Design review of a nanobody against a Rieske domain protein

A methionine on a strand of the target, a Rieske domain-containing protein from Pseudomonadota, was the landmark of this site. Its flexible, nonpolar side chain shared the surface with a leucine, a threonine and a loop bearing two acids.

Target sequence: MARHYVCDRRDIAENGMATFDLTGGASILLLRVDDQVYACDGVCPHQEVRLEDGLFDGEVLTCHQHMWQWNVATGEPVGLAECPLNVYKVDMEGEAIYVDPDMKL

Starting nanobody: QLQLVESGGGLVQPGGSLRLSCEASGFTLSDFNVYWYRQAPGKQRELVAFIITNGQTMYADSVKGRFTISRDNAKNTVYLQMNSLRPEDTAIYYCAKRPPGGNPSDLYWGKGTPVTVSS

Every structure and binding outcome here was computed, and none was measured. Numbering runs sequentially along each chain, without an antibody scheme.

At the start, binder F50 and M58 in CDR2 lay against target L55, T62 and M67, and framework L47 also met M67. Binder I52 spanned target L55 and D57, while N33 in CDR1 hydrogen-bonded to D57. From CDR3, R98 paired with target D57 and E59, and P104 rested on V60 and N71. Each candidate was made from, and compared with, the best design so far, called the incumbent. All mutations were in the binder.

The predicted call on T57M was no difference. This CDR2 threonine only grazed target L55, and methionine did the same, so the longer, greasier side chain apparently found nothing more to cover. The starting design remained the incumbent.

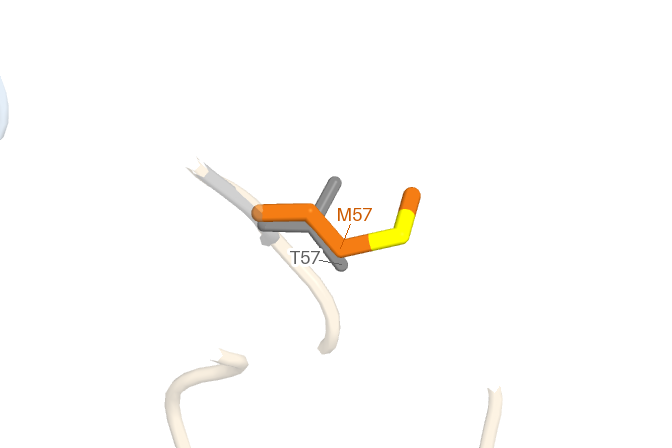
T57M is shown with the old side chain gray and the new one orange, with no target residue (blue in other close-ups) near enough to draw. Throughout, dashed lines are the polar contacts of just the one model drawn; the discussion ignores those that don't recur across predictions.

With R98K built in, the nanobody was predicted to be a looser partner. The arginine had formed salt bridges with target D57 and E59 and leaned on V60, whereas the lysine candidate could not be placed reliably. Lysine keeps the charge but lacks the broad guanidinium group, which may have been needed to span both acids.

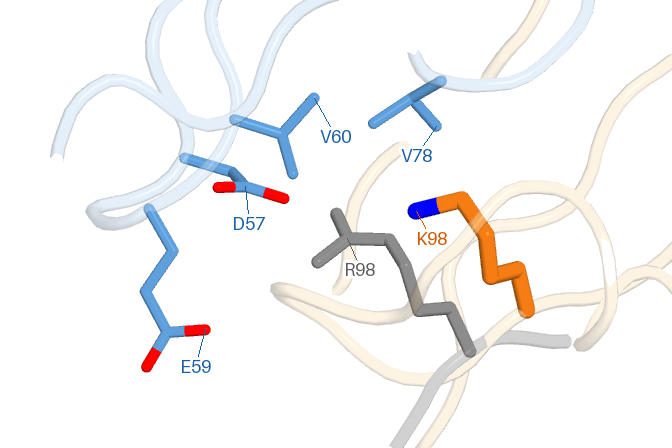
R98K is shown beside target D57, E59, V60 and V78.

In the T57F and M58W candidate, the modelled interaction was weakened. Binder T57 had been marginal, but M58 had nestled among target G54, L55, T62, H64 and M67. No dependable pose emerged. A rigid indole could have crowded that patch, although the two mutations were not separated.

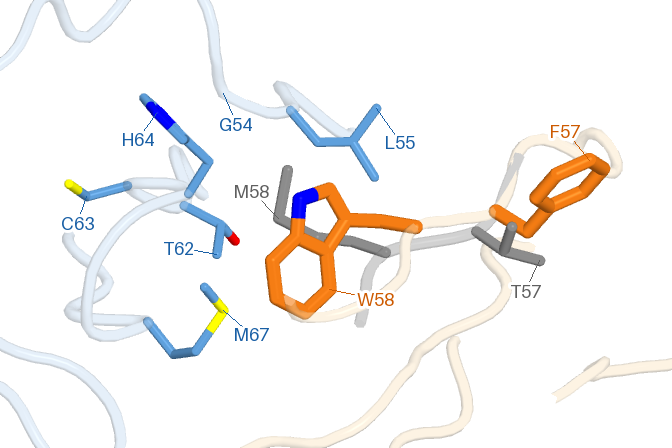
M58W and T57F are shown with target G54, L55, T62, H64 and M67.

The computed effect of I52Q, Y59W and R98K was a reduction in binding. Binder I52 had covered target L55 and D57, Y59 in CDR2 had skimmed M67, and R98 had engaged the acids. The new contacts were uncertain. R98K had already hurt alone, so this result said little about the other two mutations.

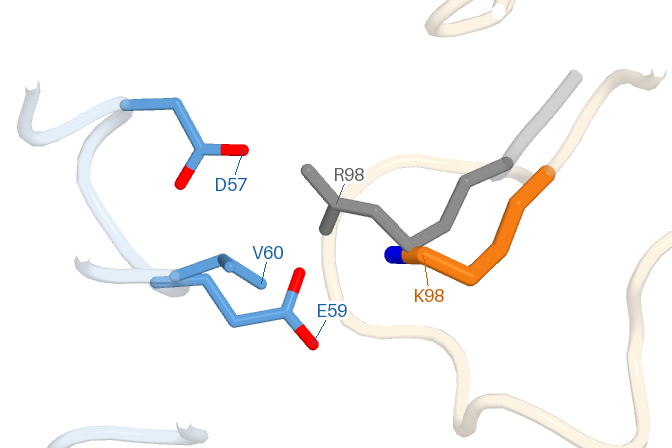
R98K, from the triple mutant, is shown with target D57, E59 and V60.

The candidate with M58L and G102V had higher predicted affinity and became the incumbent. Leucine met the same target residues as methionine, while V102 in CDR3, like the glycine, only brushed target E59. Elsewhere, binder Q56 gained contact with target L55, A60 reached M67, and D61 formed a backbone-to-backbone hydrogen bond with H64, though R98 left V60. The shorter, less flexible leucine may have let this face settle closer, but neither mutation was tried alone.

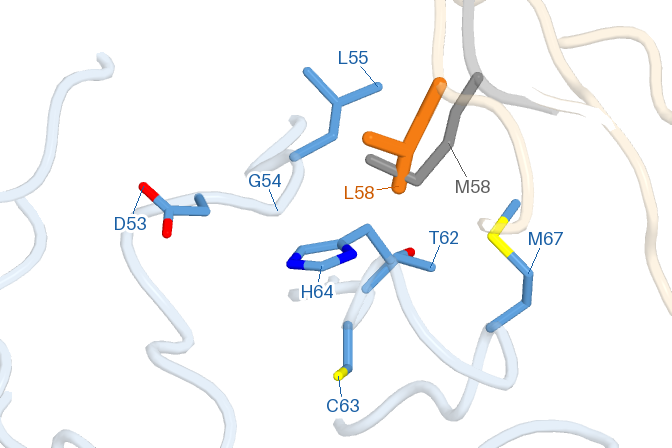
M58L is shown among target G54, L55, T62, H64 and M67.

For R98S, the predicted verdict was far worse. In the new incumbent, binder R98 held a salt bridge to target D57, and with serine no convincing complex was found. A short, neutral side chain presumably could neither reach the acidic loop nor offset its charge.

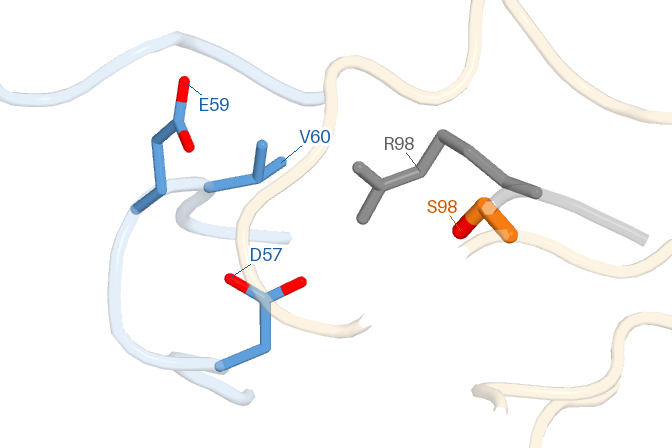
R98S is shown with target D57, E59 and V60.

Introducing F50H and G101L was expected to make a much looser partner. Binder F50 had lain on target L55, T62 and M67, and the backbone of G101 in CDR3 had hydrogen-bonded to E59. The candidate's placement was unreliable. Histidine may have been too polar for that patch, or leucine may have restricted a backbone shape available to glycine, or both.

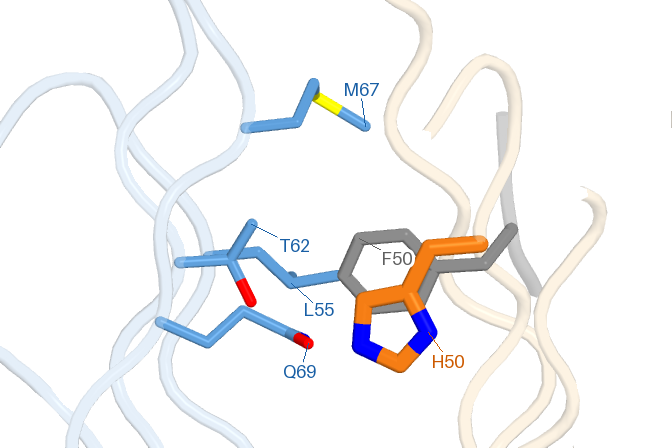
F50H is shown against target L55, T62, M67 and Q69.

In the candidate carrying N33Q, I52R and L58H, the predicted interaction was greatly weakened. Binder N33 had hydrogen-bonded to target D57, and I52 and L58 had both pressed on L55. No trustworthy pose showed what replaced these contacts. Putting polar side chains against a target leucine was a plausible cause, but the blame could not be apportioned.

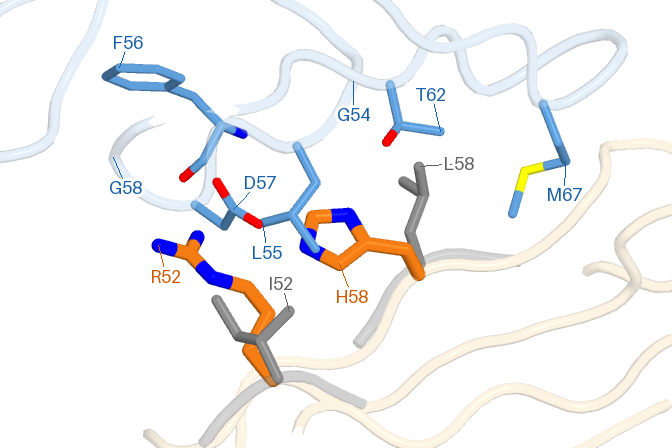
L58H and I52R are laid onto the earlier design's pose, near target G54, L55, D57, T62 and M67.

The effect of L58W alone was a large reduction in predicted binding. Leucine had fitted against target G54, L55, T62, H64 and M67, while tryptophan gave no reliable arrangement. Since methionine and leucine were both accommodated, the site seemed to prefer a medium-sized aliphatic chain to a bulky ring.

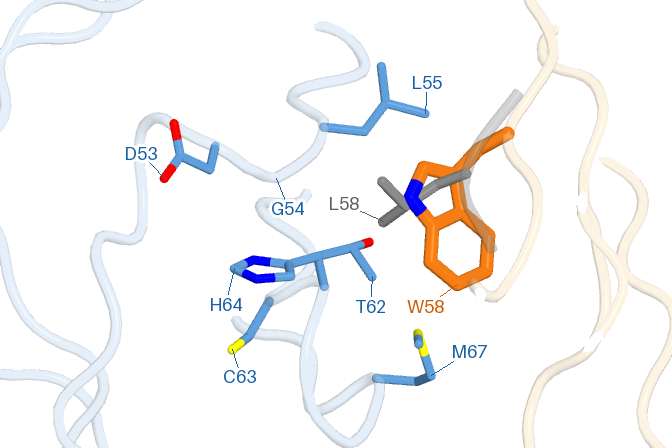
L58W is shown with target G54, L55, T62, H64 and M67.

Candidate T53V had a predicted affinity similar to the incumbent's and was not kept. Neither side chain at this CDR2 position made lasting contact with the target, which probably explained why exchanging a hydroxyl for a methyl mattered so little.

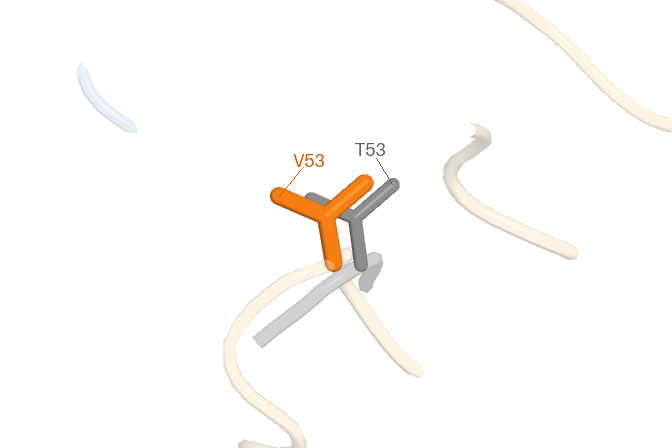
T53V is shown with no target residue close enough to draw.

The computed call on S105N was better, and it was carried forward. The CDR3 serine had made no consistent contact, but asparagine lay against target V78 and hydrogen-bonded to the backbone of G79. Its longer reach and amide group appeared to suit the exposed main chain of that loop.

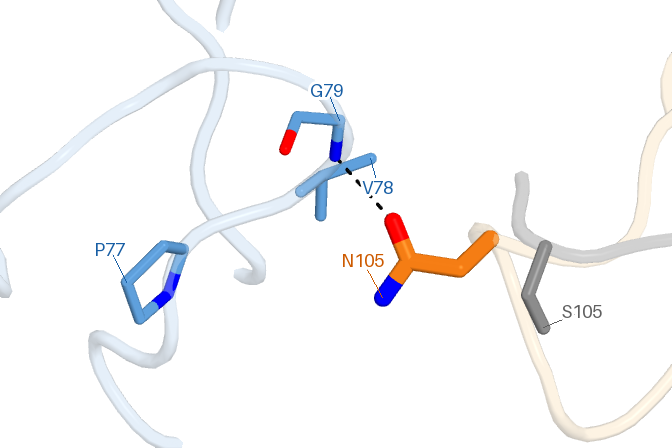
S105N is shown beside target P77, V78 and G79.

With P100L added, the nanobody was predicted to be an essentially unchanged partner. Neither proline nor leucine at this CDR3 position engaged the target persistently, and the incumbent stood.

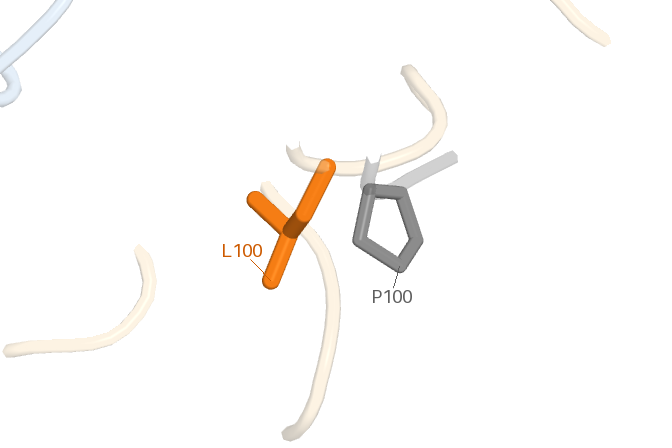
P100L is shown with no target residue within drawing range.

In the candidate combining P99R, P100L and N103D, the modelled interaction was greatly strengthened, making it the incumbent. None of these CDR3 positions had been in steady contact before. Now L100 lay against target D57 and E59, and binder G101 regained its backbone hydrogen bond to E59, while R99 and D103 found no stable target partner. Because P100L alone had been neutral, the gain seemed to require at least one of its companions. Removing both prolines may have freed the loop to settle on the target.

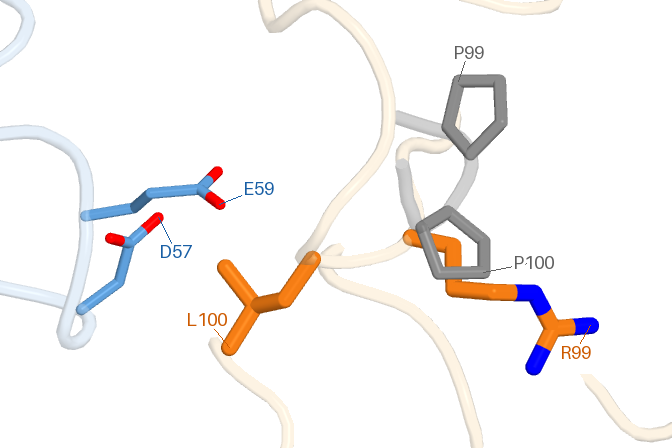
P100L and P99R are shown with target D57 and E59.

The joint effect of L100P and N105S was a reduction in computed binding. Proline gave up leucine's contacts with target D57 and E59, and serine only skimmed V78 and G79, without the hydrogen bond. Both reversions removed contacts, so each may have contributed.

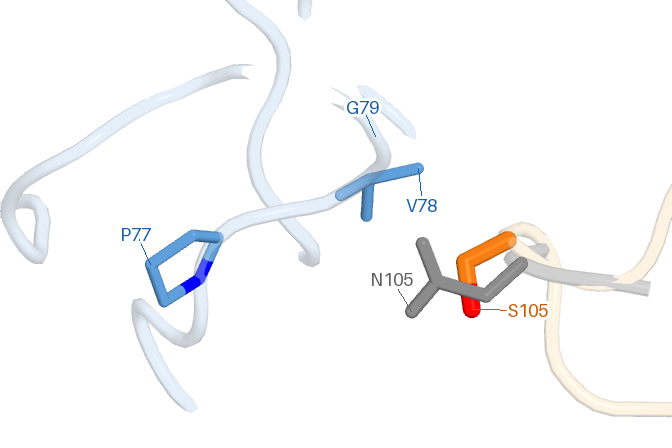
N105S is shown beside target P77, V78 and G79.

The candidate with Q56M, L58I and R98K had far lower predicted affinity. In CDR2, M56 still lay on target L55 and I58 kept all of leucine's neighbours. K98, however, scarcely reached target D57 and E59, where arginine had made salt bridges. That loss was the likeliest cause, given R98K's earlier result, though a cost from the other mutations could not be excluded.

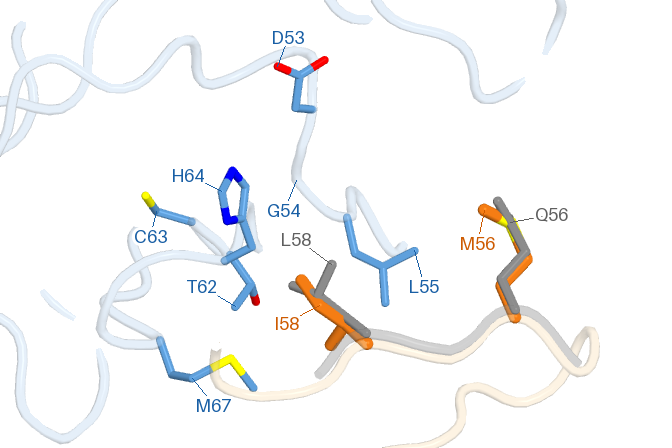
L58I and Q56M are shown with target G54, L55, T62, H64 and M67.

For G101Y, the predicted verdict was far worse. Glycine's backbone hydrogen bond to target E59 gave way to a glancing touch, and binder P104 lost its seat on target V60. The large ring seemed to have disturbed the surrounding stretch of CDR3.

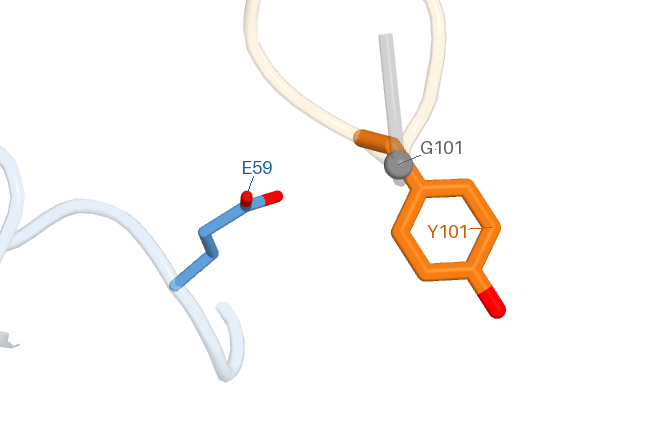
G101Y is shown next to target E59.

Given N33M, the nanobody was expected to hold the target about as tightly as before. Asparagine's hydrogen bond to target D57 was replaced by methionine packing against the same residue, suggesting that the bond was dispensable or that packing made up for it. The incumbent kept N33.

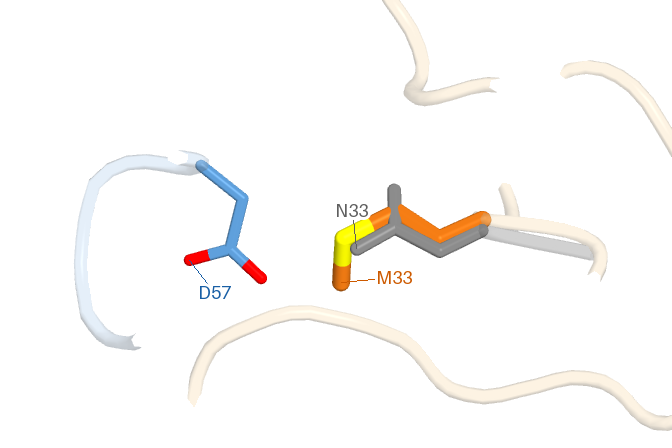
N33M is shown next to target D57.

In the G101R candidate, the predicted interaction was weakened. The backbone hydrogen bond to target E59 survived, so the contacts did not explain the loss. Taken with the tyrosine result, it suggested that glycine's small size or backbone freedom mattered more here than a positive charge near an acid.

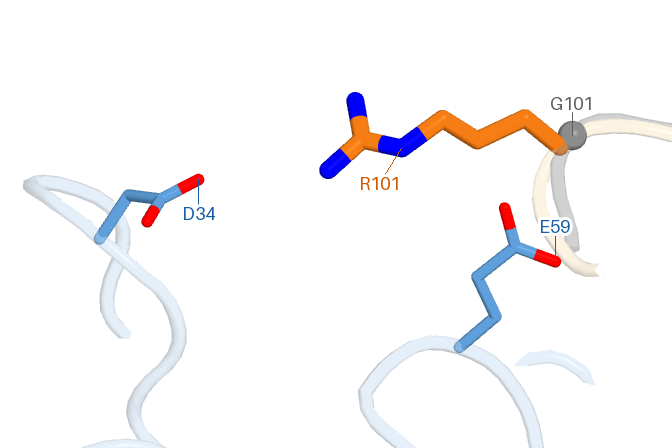
G101R is shown with target D34 and E59.

The computed effect of Q56I on binding was neutral, and it was not adopted. Glutamine and isoleucine both rested on target L55, so extra hydrophobicity at this CDR2 position apparently added little.

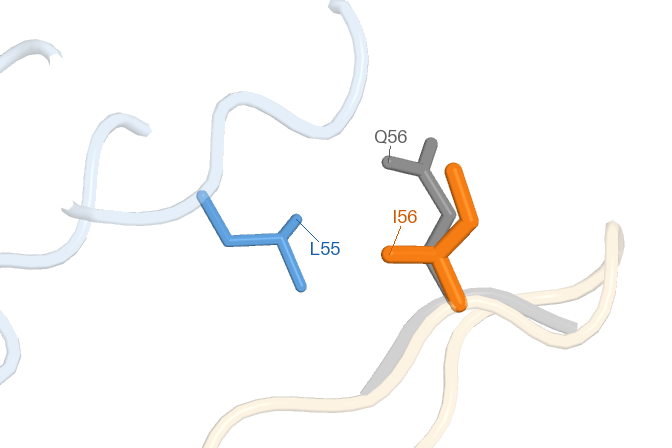
Q56I is shown against target L55.

The best design overall carried M58L, P99R, P100L, G102V, N103D and S105N. It was predicted to bind far better than the starting nanobody, and its interface was modelled with confidence.

Final sequence: QLQLVESGGGLVQPGGSLRLSCEASGFTLSDFNVYWYRQAPGKQRELVAFIITNGQTLYADSVKGRFTISRDNAKNTVYLQMNSLRPEDTAIYYCAKRRLGVDPNDLYWGKGTPVTVSS

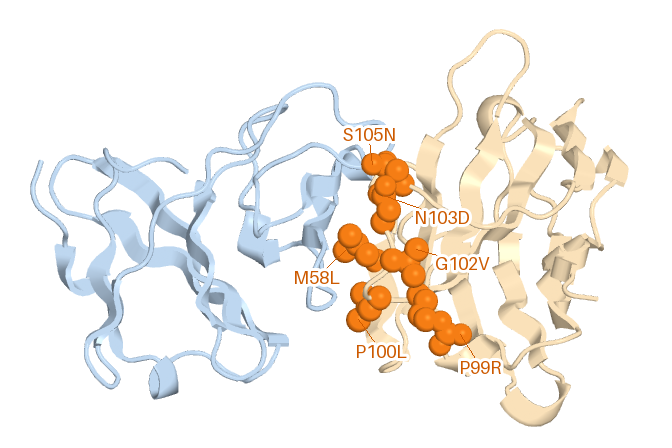
The final complex is shown with the target pale blue, the binder pale orange and the side chains that differ from the start as orange spheres.

Across these candidates, the predictions favored a close nonpolar fit over target L55, T62 and M67, supplied by binder F50, I52 and a medium-sized aliphatic residue at 58, leucine in the best design. The unmutated framework added L47 and A60 against target M67, D61 against H64 and Q65, and Q44 against L80. At target D57 and E59, the predictions favored arginine at binder position 98, glycine at 101, and leucine at 100 when accompanied by R99 and D103. Binder P104 covered target V60 and V78, and asparagine at 105 reached the backbone of target G79. Binder positions 33, 53, 56 and 57 each tolerated a nonpolar replacement without predicted gain. The changes to avoid were lysine or serine at 98, tryptophan at 58 and large side chains at 101. Polar residues at 50, 52 and 58 also looked unfavorable, though they were tried only in combination.